# Reshaping a nanobody against an Rrf2 family regulator

The starting design was a 121-residue nanobody (VHH) with no settled way of sitting on its target, an Rrf2 family transcriptional regulator from Chloroflexota. Its placement was too uncertain to say which residues touched which. All structures and binding effects described here were computed, not measured.

Target sequence: MLMEITRQADYAVRAMVHLGSVPPDTRVSSAAISRAQRVPLPFLTKVIAQLVHAGLVTTSRGMGGGVALTRSPEEISLLDILEAVEGPITLNRCLMRGITCELQNTCAVHDVWAEIQKHIVEELKQVSLAYLVEAQAAKSAGKPFQLPAALMRM

Starting nanobody: QVQLQESGGGLVQAGGSLRLSCTYSGQTDSIYGLGWFRQAPGKERETVATIFTVTGYIQYADAVKGRFTISRDNAKDTVYLEMNSLKPEDTAVYYCASAVLTKYSLSWDNWGQGTQVTVSS

In silico complex, binder last:
Amino acid sequence: MLMEITRQADYAVRAMVHLGSVPPDTRVSSAAISRAQRVPLPFLTKVIAQLVHAGLVTTSRGMGGGVALTRSPEEISLLDILEAVEGPITLNRCLMRGITCELQNTCAVHDVWAEIQKHIVEELKQVSLAYLVEAQAAKSAGKPFQLPAALMRM
Amino acid sequence: QVQLQESGGGLVQAGGSLRLSCTYSGQTDSIYGLGWFRQAPGKERETVATIFTVTGYIQYADAVKGRFTISRDNAKDTVYLEMNSLKPEDTAVYYCASAVLTKYSLSWDNWGQGTQVTVSS
């Protein structure tokens, strides 16, 4: 498959996972996110603005300020993050809102694209930020994920 | 399959305190979250407090922050809810629950039978 997520989407996911990896209600400076996730600060500033517009994060200035999640990582999906920076997922122009294809009623490929897109959207919607954070923590600790409770509960 | 059993509910006056306990057993290796939820008559079940088991992070509903404390004792396979400064609006059936991983998500699939907490004015 030659499809590739954009740099904006990659950076948005990194930023969100970082924010989910700090204690709840913690604010993190953009500079700290930039250093931790190796995202150029000017690019990160744009991505954070998109995440604010989508209602996924808030920002505040001053001492004790920074970026924070608006809700629990359980309530945020990978789809939410991708759509915040890319808009609605679309595999082909004929599926874009406001586009009419002359061949739409007879084009078999249109129907195939629509079905594949639906599955992609459904899969991305199932991936929670909470899962990504917990999985990353387990991998960073060298622990197998989905293992016995004793290994997972310190 | 995780089995959960709550205890410690009862009647208490406003301003009082109560400690709920929940023991869990069975396939405890599959637990990725532990939590307390509550349901008042005529209302939907709502989250009170949760612990994610890999990170250890604790989250509270805004309505209970500063008054309730969730904790766990891994040696006893028990999760607790310390409830202080209780208010009549805290009156509800309190449920203990555990979360499992389902394809890239956490799902609260296992529930206790609940314990009644009643706060009188």
């Amino acid at each position: 498959m030659l499809m590739e997520i954009t740099r904006q989407a990659d950076y948005a996911v990194r930023a969100m996972v970082h924010l989910g990896s700090v204690p709840p209600d913690t604010r993190v400076s953009s500079a700290a996110i930039s250093r931790a996730q190796r995202v150029p600060l000017p690019f990160l500033t744009k991505v954070i603005a998109q995440l604010v517009h989508a209602g996924l994060v808030t920002t505040s200035r001053g001492m004790g300020g920074g970026v924070a999640l608006t809700r629990s990582p359980e309530e945020i999906s990978l789809l939410d993050i991708l759509e915040a920076v890319e808009g609605p997922i679309t595999l082909n122009r004929c599926l874009m809102r406001g586009i009419t294809c002359e061949l739409q009623n007879t084009c078999a490929v249109h129907d195939v694209w629509a079905e594949i897109q639906k599955h992609i959207v459904e899969e991305l919607k199932q991936v929670s930020l909470a899962y990504l954070v917990e999985a990353q923590a387990a991998k960073s600790a060298g622990k197998p994920f989905q293992l016995p409770a004793a290994l997972m509960r310190m | 399959q995780v089995q959960l059993q709550e205890s410690g509910g009862g009647l208490v006056q406003a301003g009082g305190s109560l400690r709920l306990s929940c023991t869990y057993s069975g396939q405890t290796d599959s637990i990725y979250g532990l939590g307390w939820f509550r349901q008042a008559p005529g209302k939907e079940r709502e989250t009170v407090a949760t612990i994610f088991t890999v990170t250890g992070y604790i989250q509270y509903a805004d309505a209970v922050k500063g008054r309730f404390t969730i904790s766990r004792d891994n040696a006893k396979d028990t999760v607790y809810l310390e409830m202080n400064s209780l208010k009549p609006e805290d009156t509800a059936v309190y449920y203990c629950a555990s979360a499992v991983l389902t394809k890239y998500s956490l799902s609260w699939d296992n529930w206790g039978q609940g314990t009644q907490v009643t706060v009188s004015s």

Residues are numbered sequentially along each chain, not by an antibody scheme. Each candidate carried one mutation in the nanobody and was compared with the running best from which it was made.

## CDR3 and its neighbouring loops

The first candidate, Y104N, exchanged a CDR3 tyrosine, which had no assignable contacts, for a small amide. The predicted call was worse. The binder still had no reliable placement, so contacts could not explain the result, although the loss of a broad aromatic surface was a possible cause.

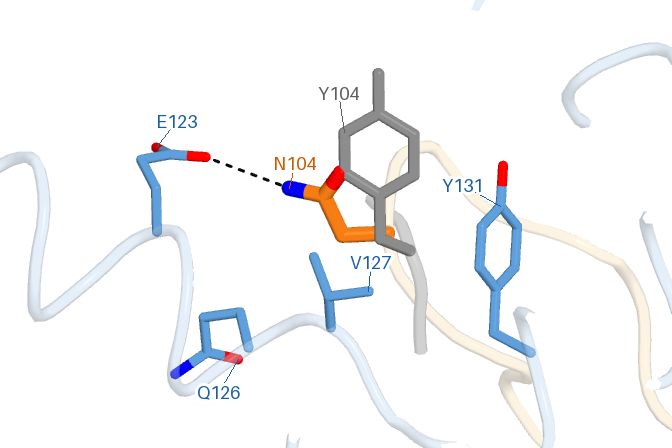
Y104N, with the old side chain in gray, the new one in orange, and target residues E123, Q126, V127 and Y131 in blue. Each close-up shows one of several predicted models, with close polar atoms joined by dashes; a bond that most other predictions lack is treated as absent in the text.

Y104K replaced the same tyrosine with a long, flexible, positively charged side chain. With this lysine, the complex was expected to be less stable than the starting one. No dependable pose emerged, and a charge seemed to be no substitute for the ring either.

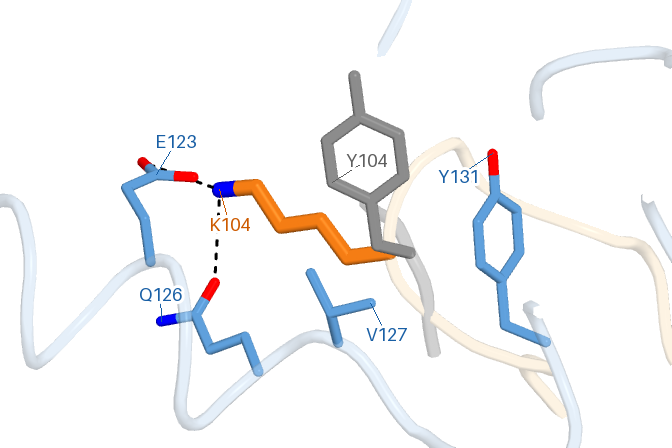
Y104K beside target residues E123, Q126, V127 and Y131.

D29Y put an aromatic ring in place of a CDR1 aspartate whose partners were unknown. The verdict was reduced predicted binding. The placement remained uncertain and offered no structural explanation.

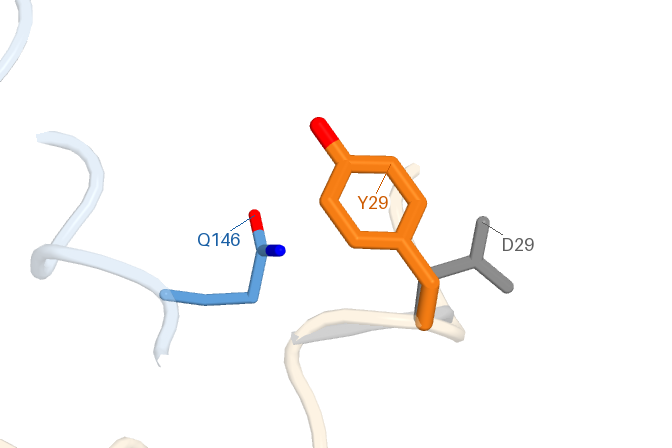
D29Y near target Q146, with the old binder laid onto the new pose.

Y32P changed a CDR1 tyrosine, also without defined partners, to proline. The computed call was worse. The pose stayed unresolved, and since proline both removes the aromatic ring and restricts the backbone, either effect could have been responsible.

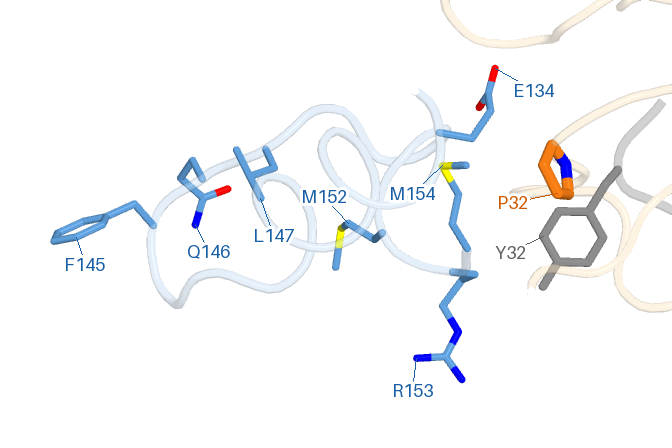
Y32P with target residues including E134, F145, Q146 and L147.

Y104L returned to the unplaced CDR3 tyrosine and substituted a branched hydrocarbon. Given the leucine, the complex was predicted to be less stable. There were no trustworthy contacts to inspect, but alongside asparagine and lysine, the result suggested that this position needed size or flatness as well as hydrophobicity.

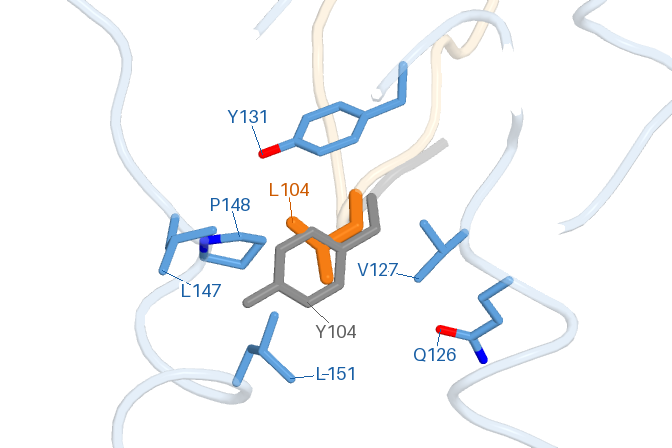
Y104L with target residues including V127, Y131, P148 and L151.

In CDR2, Y57W enlarged a tyrosine with no established contacts to tryptophan. The modelled verdict was reduced binding. The nanobody again failed to settle, leaving the cause open.

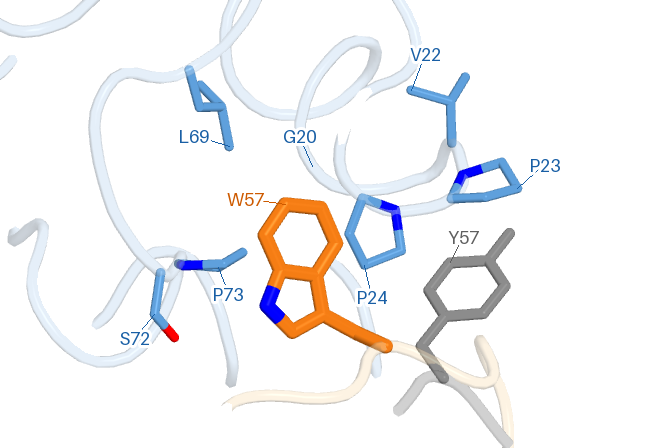
Y57W with target residues including V22, P23, P24 and P73.

Y32V shortened the unplaced CDR1 tyrosine to a compact, nonpolar valine. The prediction called it worse. No clear pose appeared, but valine constrains the backbone less than proline does, which made the missing ring the likelier shared problem.

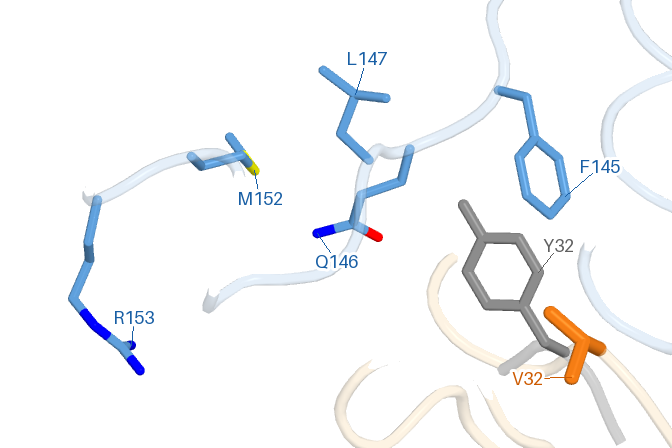
Y32V beside target residues F145, Q146, L147, M152 and R153.

Y32D gave that same position a short, acidic side chain. With aspartate there, the complex was expected to lose stability, so the starting design remained the running best. Its interface was also undefined, though the result again fitted a preference for tyrosine's ring.

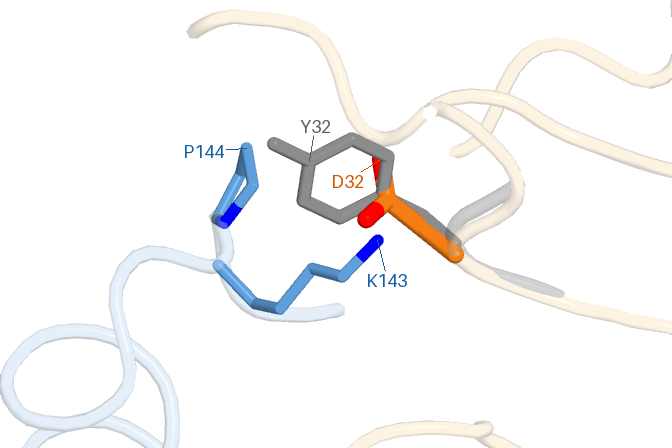
Y32D near target K143 and P144, with the old binder laid onto the new pose.

## Along the CDR3 loop

L101Q replaced a CDR3 leucine, which had no assignable contacts, with glutamine, similar in bulk but polar at the tip. The verdict was improved predicted binding, and this candidate became the running best.

The nanobody now had an interpretable pose. Its Q101 lay against target Y131, F145 and P148 and formed a hydrogen bond to the backbone of target Q146. Glutamine can rest its methylene groups against rings while its amide engages an exposed peptide group. Leucine's side chain cannot make that directional bond, which may be why glutamine helped fix the loop in place.

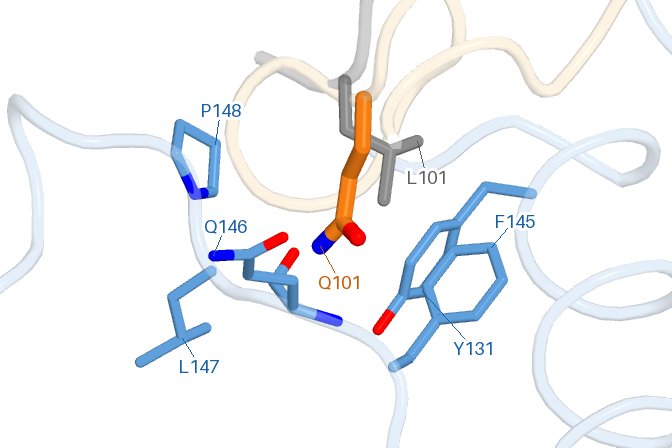
L101Q among target residues Y131, F145, Q146, L147 and P148.

W108K, made with L101Q in place, put lysine where a CDR3 tryptophan had been hydrogen-bonded to target E74. The predicted call was far worse. The defined pose disappeared, even though lysine could in principle have paired with the glutamate. Tryptophan holds its hydrogen-bond donor on a rigid ring, and that ring may also have supported the shape of CDR3 in a way a flexible cation could not.

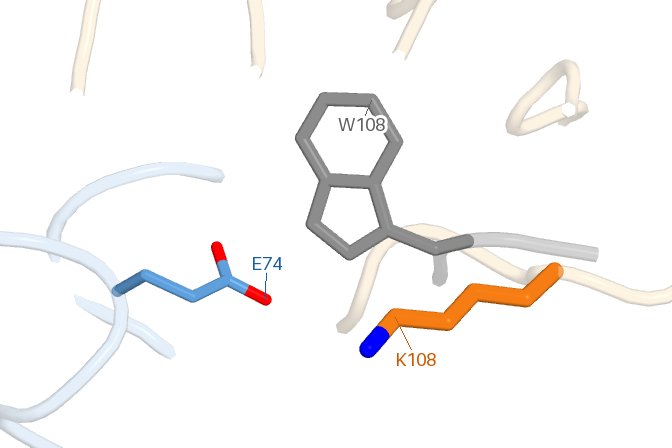
W108K beside target E74.

Y104W enlarged the CDR3 tyrosine, which in the running best rested against target V127 and Y131 and shared a backbone-to-backbone hydrogen bond with target S128. With tryptophan, the complex was predicted to be far more stable, and L101Q+Y104W became the running best.

W104 kept those interactions and also reached target P148 and L151. Elsewhere, binder Q59 gained a hydrogen bond to target S72, while binder Q101 lost its packing against target P148 and binder K103 lost its packing against target L151. The indole appeared to take over this nonpolar patch from its neighbours and span it as one rigid surface. A need for a large, flat ring would also account for the losses with asparagine, lysine and leucine, although those were tried in the starting design.

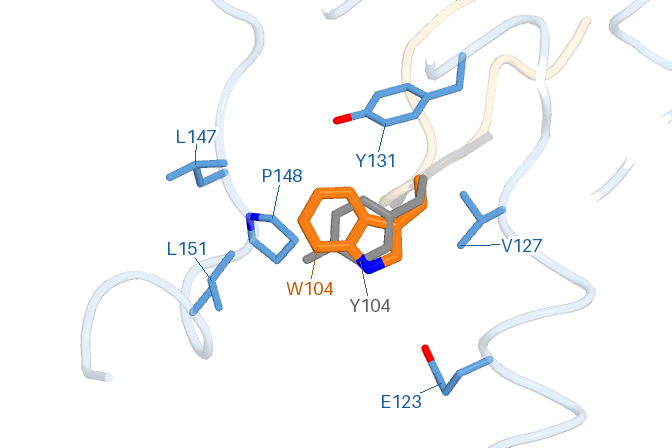
Y104W among target residues E123, V127, Y131, L147, P148 and L151.

## The CDR2 side of the interface

Y57W was tried again, now on L101Q+Y104W. Here the binder's tyrosine lay along target S21, V22, P23 and P24 and formed a hydrogen bond to the S21 backbone. The computed verdict was reduced binding, and the mutation was dropped.

W57 bonded to the backbone of target V22 instead and leaned on target P23, P24 and P73, giving up the packing against S21 and V22. Binder Y32 also picked up contact with target K143 and a hydrogen bond to the backbone of target P144. Those changes in another loop suggested that the larger ring had nudged the nanobody into a less favourable seat, despite the new interactions.

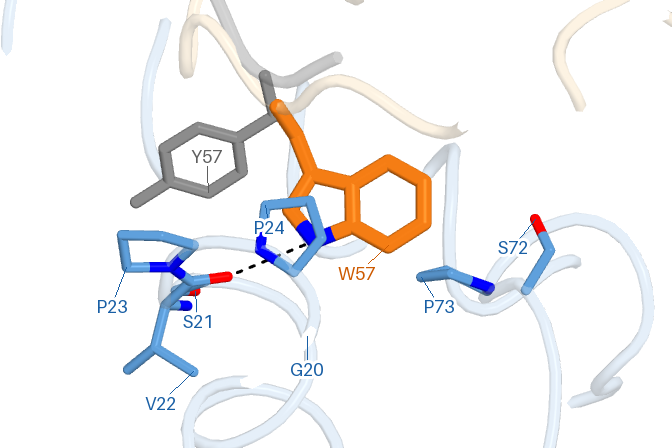
Y57W beside target G20 through P24, S72 and P73.

Y57L exchanged the same tyrosine, with its packing along target S21 to P24 and its backbone hydrogen bond, for a smaller aliphatic residue. The predicted call was better, making L101Q+Y104W+Y57L the running best.

L57 stayed against target S21, V22 and P23, without the hydrogen bond or the P24 contact. A compact hydrocarbon probably fitted this stretch of valine and proline more comfortably than either aromatic did. The lost hydrogen bond may have been worth little, since water competes for such bonds at a protein surface.

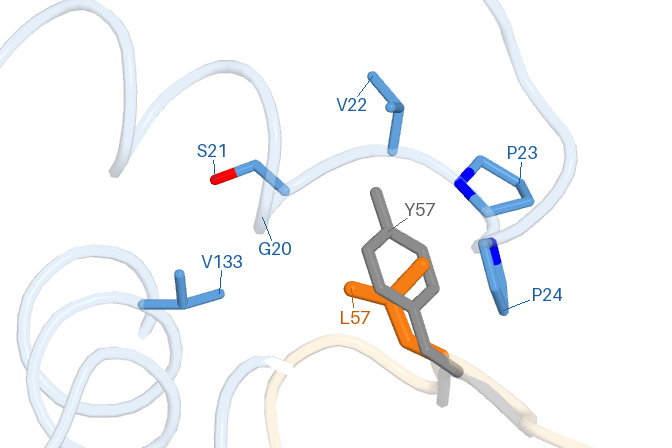
Y57L beside target G20 through P24 and V133.

T50N placed an amide at a CDR2 position where threonine had made no consistent contact with the target. With asparagine, the complex was expected to be about as stable as before, and the mutation was not carried forward. N50 formed a hydrogen bond to target E74, while binder Q59 stopped packing against target S72. The gain and loss may have cancelled, or the new bond may only have repaid the cost of stripping water from its partners.

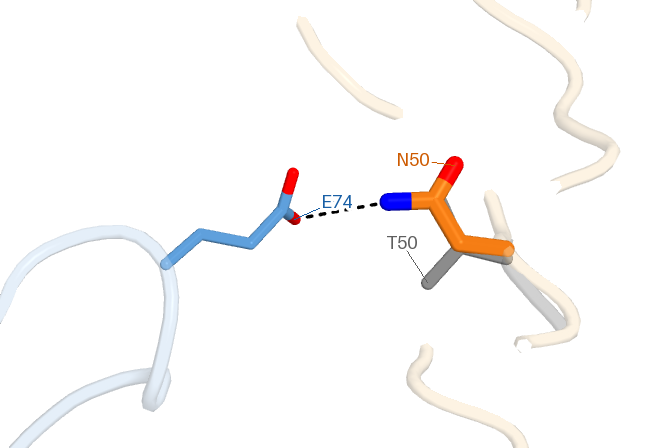
T50N beside target E74.

## Around the aromatic contacts

Y32T put a small, hydroxyl-bearing residue in place of the CDR1 tyrosine, which now rested against target F145. The verdict was greatly reduced predicted binding, and the running best stood. The nanobody could no longer be placed reliably. Contact between the aromatic rings probably steadied this side of the interface, consistent with the earlier losses from proline, valine and aspartate.

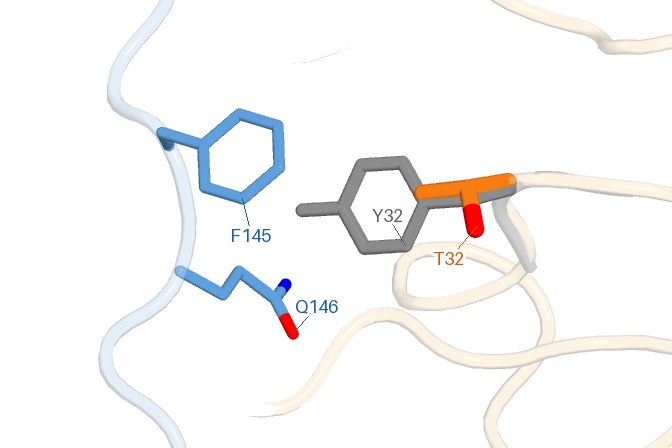
Y32T near target F145 and Q146, with the variant laid onto the earlier design's pose.

T102S removed a methyl group from a CDR3 threonine that had no persistent contact with the target. The computed call was far worse, so threonine stayed. Serine had no lasting target partner either, and the contacts did not explain the loss. One possibility was that threonine's branched side chain helped hold the loop in the shape that presented binder Q101, K103 and W104.

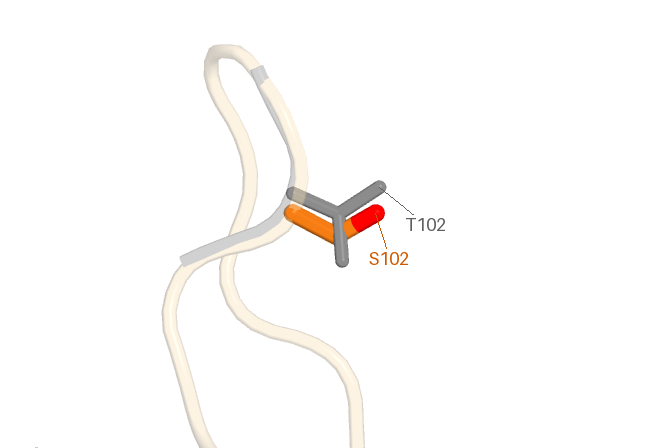
T102S, with no target residue close enough to be drawn.

K103L replaced a CDR3 lysine, which formed a salt bridge with target E123, with an uncharged leucine. Given this change, the complex was predicted to be far less stable, and lysine was retained. L103 lay against target P148, but the salt bridge was gone and binder W108 no longer packed against target E74. The new nonpolar contact apparently could not replace a charge pair that may also have kept CDR3 aligned.

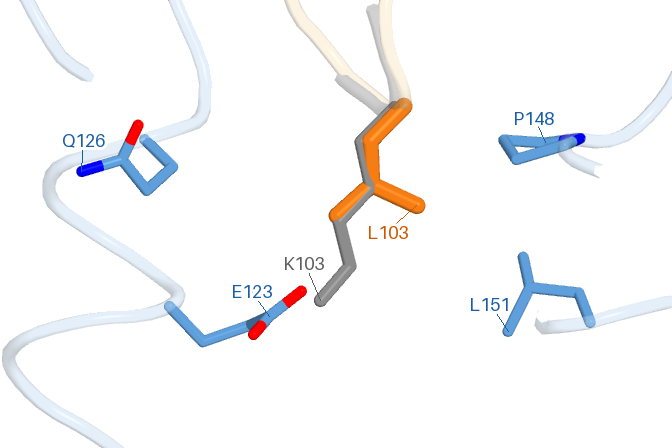
K103L among target residues E123, Q126, P148 and L151.

F52N introduced a small amide where a CDR2 phenylalanine had pressed against target E74 and E134. The modelled verdict was sharply reduced binding, leaving the running best unchanged. The pose became uncertain again. A polar residue might seem a natural neighbour for glutamates, but they also have hydrocarbon stems, and the phenyl ring probably covered these and filled space that asparagine could not.

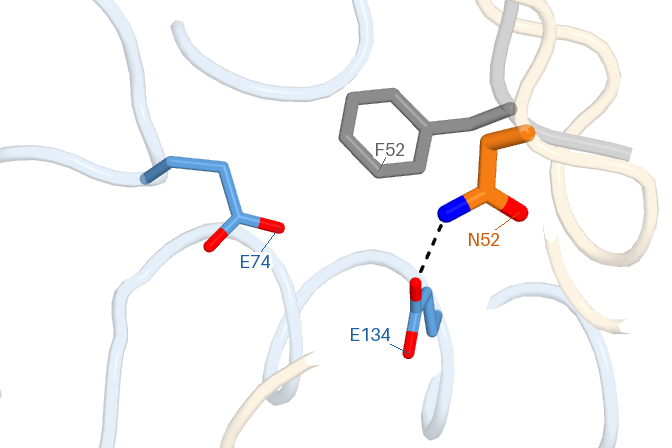
F52N beside target E74 and E134.

## The interface as a whole

The best design overall was Y57L+L101Q+Y104W. It was predicted to bind far better than the starting nanobody, with moderate confidence in the modelled interface.

Final nanobody: QVQLQESGGGLVQAGGSLRLSCTYSGQTDSIYGLGWFRQAPGKERETVATIFTVTGLIQYADAVKGRFTISRDNAKDTVYLEMNSLKPEDTAVYYCASAVQTKWSLSWDNWGQGTQVTVSS

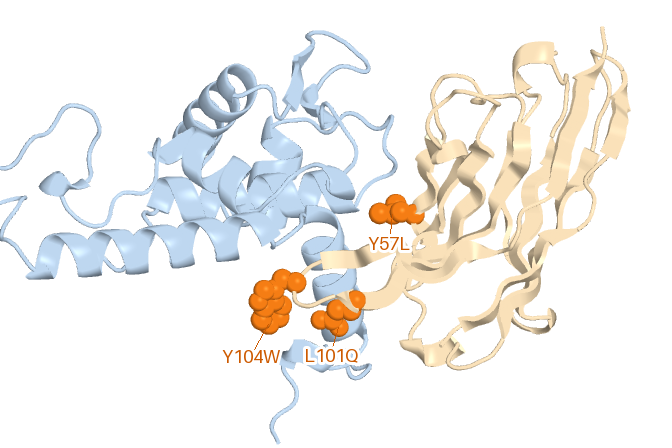
The final complex, with the target in pale blue, the binder in pale orange, and the side chains changed by Y57L+L101Q+Y104W as orange spheres.

The predictions favoured a binder whose CDR3 gathered around target Y131. That meant a large aromatic at binder position 104, with tryptophan covering target V127, Y131 and L151 while its backbone bonded to target S128. It also meant glutamine rather than leucine at 101, against target Y131 and F145, a positive charge at 103 opposite target E123, and tryptophan at 108 against target E74. Outside CDR3, they favoured aromatic rings at binder positions 32, against target F145, and 52, against target E74 and E134, along with a medium-sized aliphatic residue at 57 beside target S21 to P23.

Other modelled contacts were never tested by mutation. Binder V54, T55 and L106 converged on target E134, binder Q59 and S105 formed hydrogen bonds to target S72 and S128 respectively, and the binder's framework K65 paired with target D25.

The predictions argued against removing the aromatic rings at binder positions 32, 52, 104 or 108, enlarging 57, trading the salt bridge at 103 for nonpolar packing, or trimming T102 merely because it lacked a target partner. They also gave no automatic reward for an extra hydrogen bond: adding one at position 50 made little difference, while the preferred residue at 57 did without one.